Mutating a minibinder against a helix-turn-helix regulator

The target is a helix-turn-helix transcriptional regulator from Acetobacteraceae.

Target sequence: MSLATRLRTLREHATLGQAEVAAALDVSIPTVSEWESGKKKPSRHRIPALARLFGVSTDYLLSGQELRLPDRDENGEEESLVALYRAADREVKIAVMTLLRAASDKN

Starting binder: SKEELIRGFRRRSQAAIREYASALTPEQLVDLFGFVNRVLALVERYAGNMSEGDIAEVLRAAERMVLRALRQARREAQ

All structures and binding effects here are computed, and only experiments could confirm them.

In the binder, Arg38 (helix 2) rests on target Gly55, and Arg60 (helix 3) forms a salt bridge with target Glu91. Does R38N/R60K bind better or worse than its parent, the starting design?

Prediction: Much worse. Asn38 and Lys60 only graze the target, perhaps because the shorter side chains reach it less well.

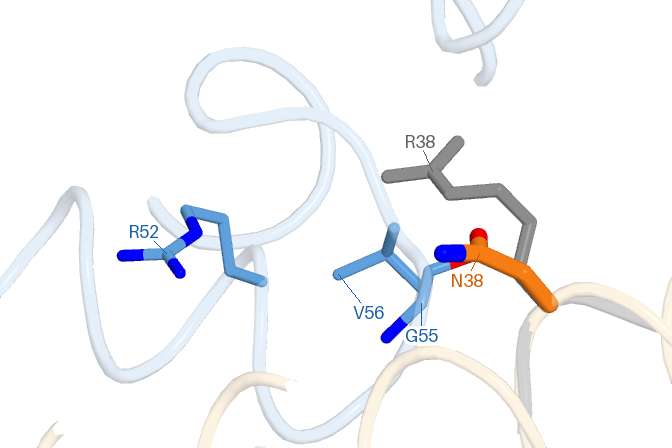
R38N near target Arg52, Gly55 and Val56, with the old side chain gray, the new one orange and target residues blue. Dashes in these pictures mark polar contacts in a single prediction; the discussion ignores those that don't recur across predictions.

Binder Arg10 and Gln14, in helix 1, hydrogen-bond to the backbone of target Ala14, and Gln14 also to target Thr15. R10E/Q14M beats the parent: agree or disagree?

Prediction: Disagree; it binds far worse. Glu10 hardly makes contact and Met14 lies against target Leu16. Neither side chain can donate a hydrogen bond, a likely cause.

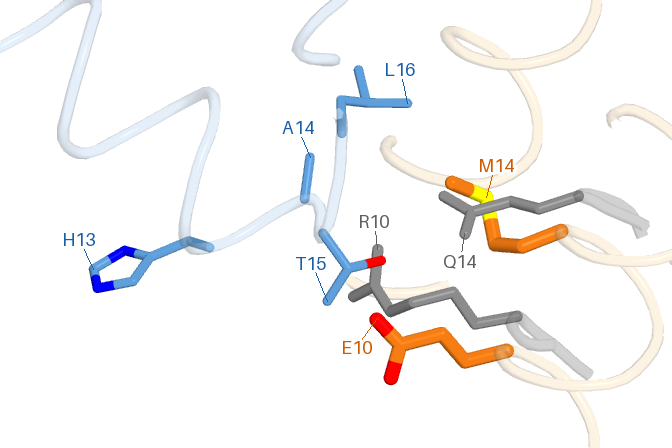
R10E and Q14M beside target His13, Ala14, Thr15 and Leu16.

Binder Phe33 (helix 2) packs against target Leu16 and Leu53, while Ala23 (loop) and Ala41 (helix 2) make no lasting contact. What does A23V/F33Y/A41R do to complex formation?

Prediction: It is favoured, and this candidate becomes the parent. Tyr33 adds target Glu20, Arg41 reaches target Gly55 and Val56, and Val23 stays clear. Broader packing may explain the gain, though no mutation is isolated.

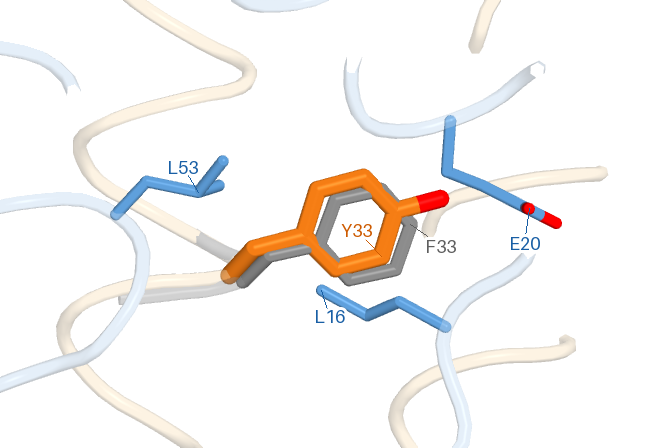
F33Y with target Leu16, Glu20 and Leu53.

Besides Arg41 on target Gly55 and Val56, the binder has Glu57 (helix 3) touching target Ile94 and hydrogen-bonding to Thr98. Does R41A/E57I damage the interface?

Prediction: Yes, binding likely suffers. Ala41 loses contact, and Ile57 trades the hydrogen bond for packing on target Ala95. Alanine is probably too short to reach its patch.

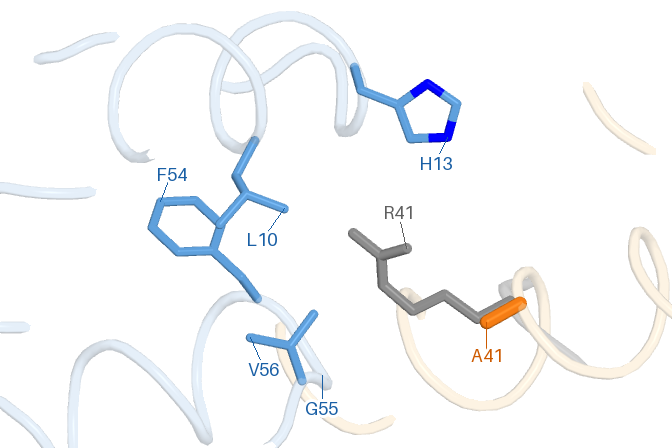
R41A facing target Leu10, His13, Phe54, Gly55 and Val56.

Binder Arg45 (helix 2) has no stable partner, and Ala61 (helix 3) sits against target Glu91. What would you anticipate from R45Y/A61G?

Prediction: A decline. Tyr45 finds no partner either, and Gly61 only brushes the target. Glycine removes a methyl group and may loosen the helix.

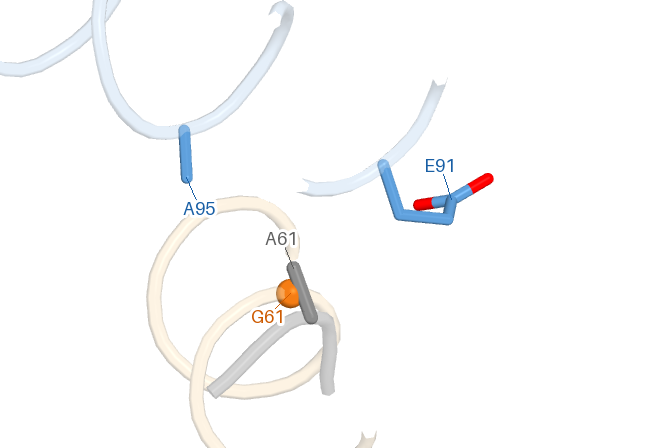
A61G near target Glu91 and Ala95.

Binder Ile6 (helix 1) is off the interface, Gln14 bonds to the backbone of target Ala14, and Asn37 (helix 2) bonds to that of target Leu53 while touching Phe54. What is the verdict on I6L/Q14Y/N37Q?

Prediction: Neutral, so the parent stays. Leu6 remains uninvolved. Tyr14 keeps its bond and packs along target Ala14 to Leu16, while Gln37 loses its bond but touches target Ala14 and Phe54. Gains and losses may cancel.

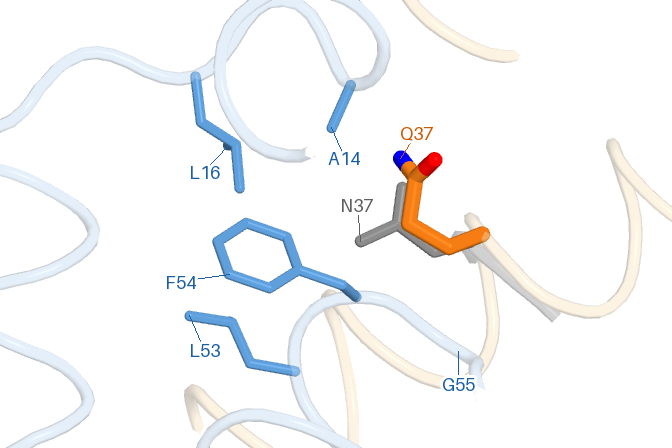
N37Q among target Ala14, Leu16, Leu53, Phe54 and Gly55.

In binder helix 2, Asp31 forms a salt bridge with target Arg52, and Val43 grazes target Leu99. Is D31E/V43P a stronger or weaker binder?

Prediction: Far weaker. Neither new residue holds a contact, and binder Arg41, Tyr46 and Asn49 lose some packing. Proline lacks the backbone NH a helix needs, so distortion is a plausible cause.

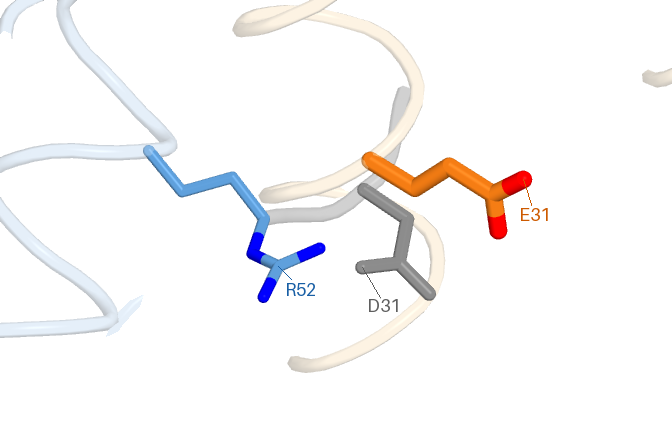
D31E and target Arg52.

Binder Arg18 (helix 1) pairs with target Glu20, while in helix 2 Pro26 touches target Asp26 and Glu44 skims target His13. Would you agree that R18N/P26Y/E44H improves on the parent?

Prediction: No; it fares far worse, with no reliable bound arrangement. Neutral asparagine cannot keep the salt bridge, but without trustworthy contacts the cause stays open.

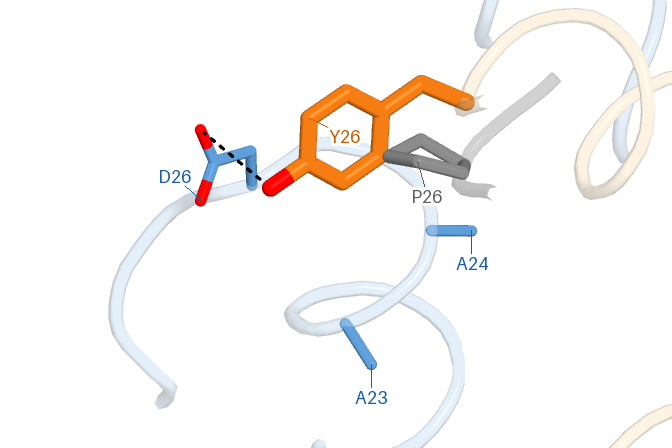
P26Y with target Ala23, Ala24 and Asp26.

In binder helix 2, Glu27 has no lasting contact and Gly34 lies lightly against target Arg52, Leu53 and Gly55; Ala61 meets target Glu91. How does E27L/G34P/A61S affect complex formation?

Prediction: It is strongly disfavoured, and the binder cannot be placed with confidence. Proline could both bend helix 2 and crowd the target.

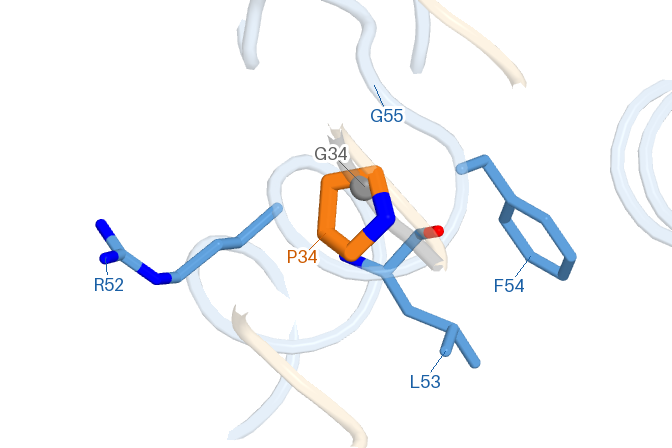
G34P opposite target Arg52, Leu53, Phe54 and Gly55.

Binder Asn37 bonds to the backbone of target Leu53, and Leu42, also in helix 2, grazes target Leu99. Does N37Q/L42A harm the interface?

Prediction: No, binding likely holds, and the parent is kept. Gln37 again exchanges the bond for contact with target Ala14, and Ala42 still grazes target Leu99. That hydrogen bond looks replaceable.

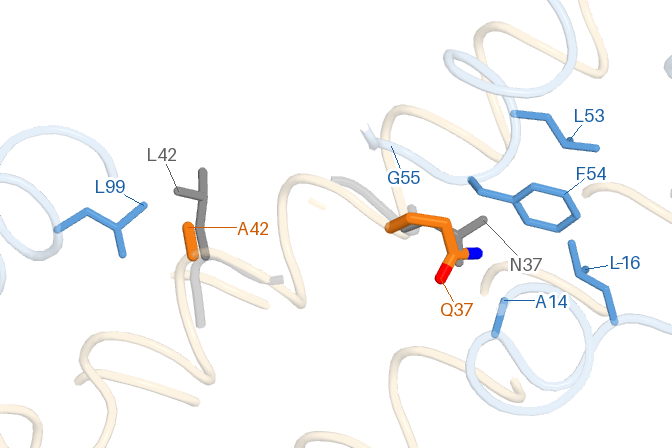
N37Q and L42A with target Ala14, Leu16, Leu53, Phe54, Gly55 and Leu99.

Along binder helix 2, Asp31 pairs with target Arg52, Arg38 covers target Gly55, and Tyr46 lies on target Ala102 and Ala103. What would you expect of D31A/R38L/Y46I?

Prediction: Essentially no change, so it is not adopted. Ala31 loses the salt bridge, Leu38 still covers target Gly55, and Ile46 adds target Leu99. Packing may matter more than charge here.

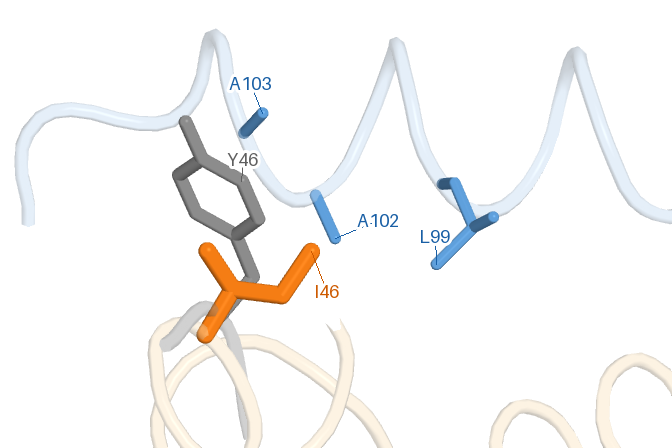
Y46I against target Leu99, Ala102 and Ala103.

In binder helix 3, Asp54 touches target Thr98, and Glu57 bonds to it while touching target Ile94. How would you judge D54Q/E57F?

Prediction: Neutral, leaving the parent in place. Gln54 keeps its contact, and Phe57 spreads over target Glu91, Ile94 and Ala95, perhaps offsetting the lost hydrogen bond.

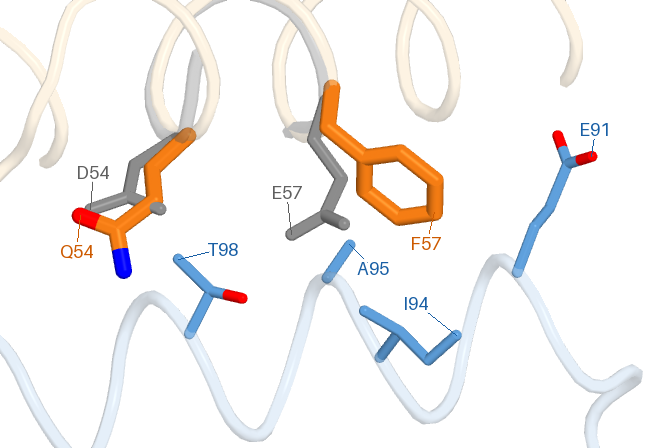
D54Q and E57F with target Glu91, Ile94, Ala95 and Thr98.

Binder Arg41 lies on target Gly55 and Val56, and Met65 (helix 3) on target Val92. Does R41W/M65V bind better or worse?

Prediction: Better, and it becomes the parent. Trp41 keeps both partners, extends to target Leu10 and His13, and hydrogen-bonds to the backbone of target Phe54. Val65 retains only slight contact. The indole, a broad ring with an NH donor, is the likelier contributor, though it is not tested alone.

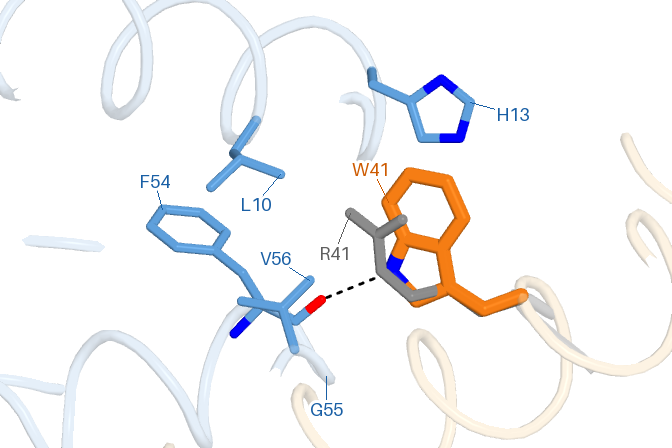
R41W among target Leu10, His13, Phe54, Gly55 and Val56.

Binder Trp41 spans that patch, loop residue Asn49 bonds to the backbone of target Ala102, and Arg64 (helix 3) pairs with target Glu91. W41L/N49Y/R64Y is an improvement: agree or disagree?

Prediction: Disagree; it binds worse. Leu41 only skims the patch. Tyr49 reaches target Lys106 but loses its bond, and Tyr64 swaps the salt bridge for a hydrogen bond to target Asp89. The new contacts apparently fail to repay the losses.

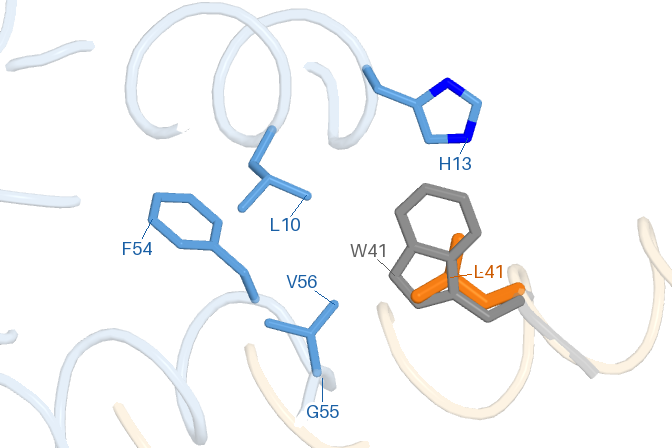
W41L facing target Leu10, His13, Phe54, Gly55 and Val56.

Binder Tyr46 touches target Ala102 and Ala103, and loop residue Met50 touches target Leu99 and Ala102. What does Y46M/M50F mean for complex formation?

Prediction: It is essentially unaffected, and the parent stays. Met46 largely withdraws while Phe50 picks up target Ala103, suggesting that either position can cover this nonpolar surface.

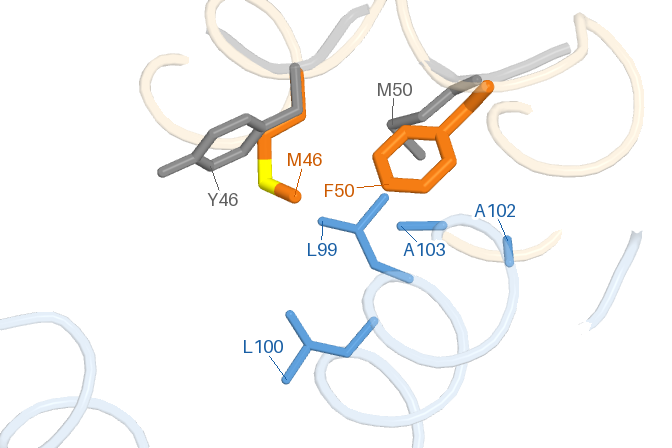
Y46M and M50F with target Leu99, Leu100, Ala102 and Ala103, the old binder laid onto the new pose.

Binder Arg10 bonds to the backbone of target Ala14, Leu29 (helix 2) meets target Ala23 and Ala24, and Trp41 stretches from target Leu10 to Val56. Does R10H/L29I/W41H damage the interface?

Prediction: Yes, binding likely suffers badly. His10 and Ile29 keep their partners. His41 still bonds to the backbone of target Phe54 but packs only against Gly55, hinting that the bond needs the larger ring's coverage.

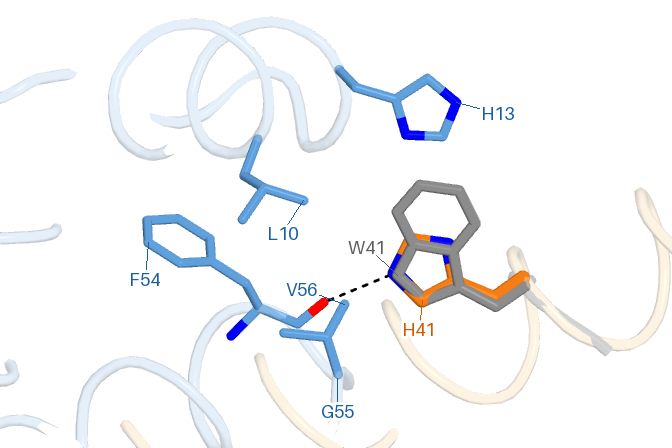
W41H near target Leu10, His13, Phe54, Gly55 and Val56.

Binder Tyr33 touches target Leu16, Glu20 and Leu53, Trp41 covers the patch around target Gly55, and Glu57 bonds to target Thr98. What would you anticipate from Y33F/W41A/E57I?

Prediction: A decline. Phe33 keeps the same partners, so suspicion falls on Ala41, which loses contact, and Ile57, which loses the bond.

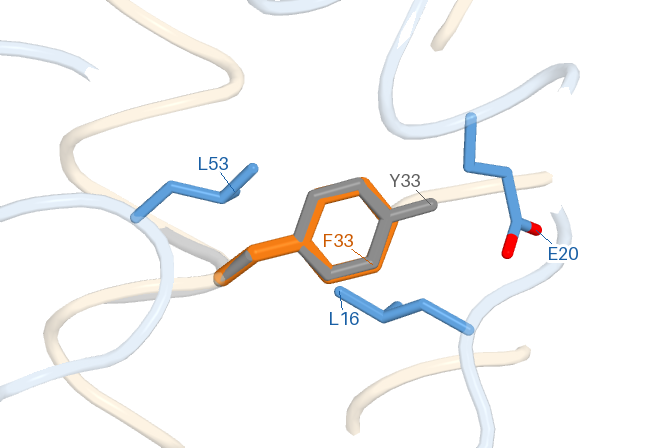
Y33F beside target Leu16, Glu20 and Leu53.

With binder Tyr33 and Trp41 placed as before, Glu44 hydrogen-bonds to target His13. What is the verdict on Y33F/W41A/E44S?

Prediction: Unfavourable, with weaker binding. Phe33 again holds its contacts, while Ala41 and Ser44 fall short of the target. Losing the tryptophan is a plausible shared cause in these two candidates.

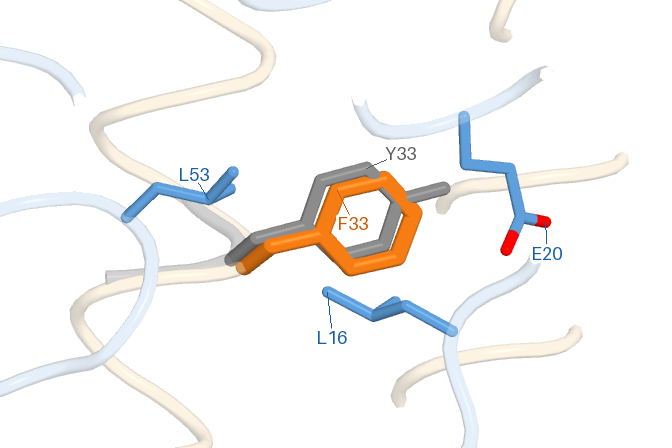
Y33F with target Leu16, Glu20 and Leu53.

Binder Gly34 skims target Arg52, Leu53 and Gly55, Arg38 bonds to the backbone of target Gly55, and Asp54 touches target Thr98. Is G34S/R38K/D54E better or worse?

Prediction: Far worse, with no dependable bound structure. Position 34 may have little room for a side chain, although the other mutations could be responsible.

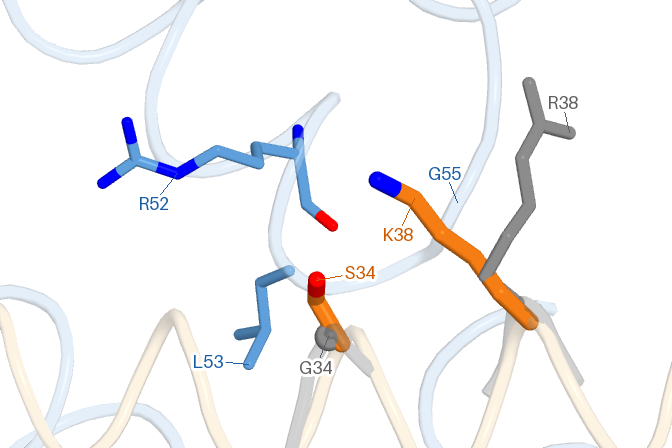
G34S and R38K near target Arg52, Leu53 and Gly55.

The best design overall carries A23V/F33Y/A41W/M65V and is predicted to bind far better than the start, with a confidently modelled interface.

Final binder: SKEELIRGFRRRSQAAIREYASVLTPEQLVDLYGFVNRVLWLVERYAGNMSEGDIAEVLRAAERVVLRALRQARREAQ

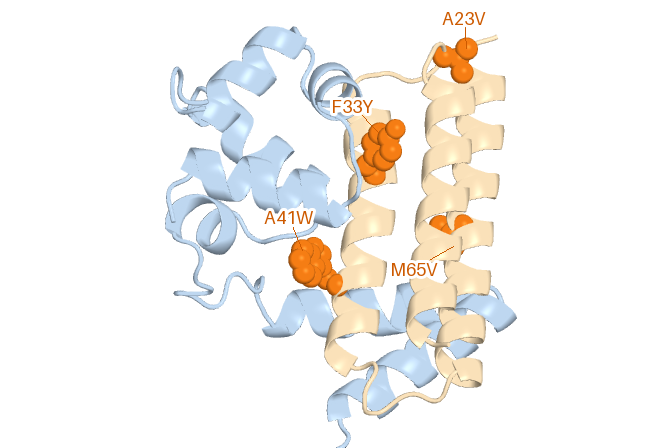
The final complex, with the target pale blue, the binder pale orange and side chains that differ from the start as orange spheres.

The predictions favour a binder anchored by helix 2. Position 41 does best with tryptophan, covering target Leu10, His13, Gly55 and Val56 and bonding to the backbone of Phe54; every candidate that replaces it with something smaller loses ground. An aromatic ring at 33 covers target Leu16 and Leu53, supported by nonpolar Leu29 and Val30 around target Ala24. Position 37 accepts asparagine or glutamine, and 38 arginine or leucine.

On either side, the modelled interface favours hydrogen-bond donors at binder positions 10 and 14 for the backbone of target Ala14 and Thr15, and nonpolar bulk at 46, 50 and 58 against the target helix bearing Leu99 and Ala102. It also keeps binder Arg18 and Arg64 opposite target Glu20 and Glu91, whereas the salt bridge from binder Asp31 appears dispensable.

The predictions argue against proline within helix 2, replacing Gly34, glycine at 61 and removing the helix 1 donors. Each warning is an inference, since these mutations always come with others.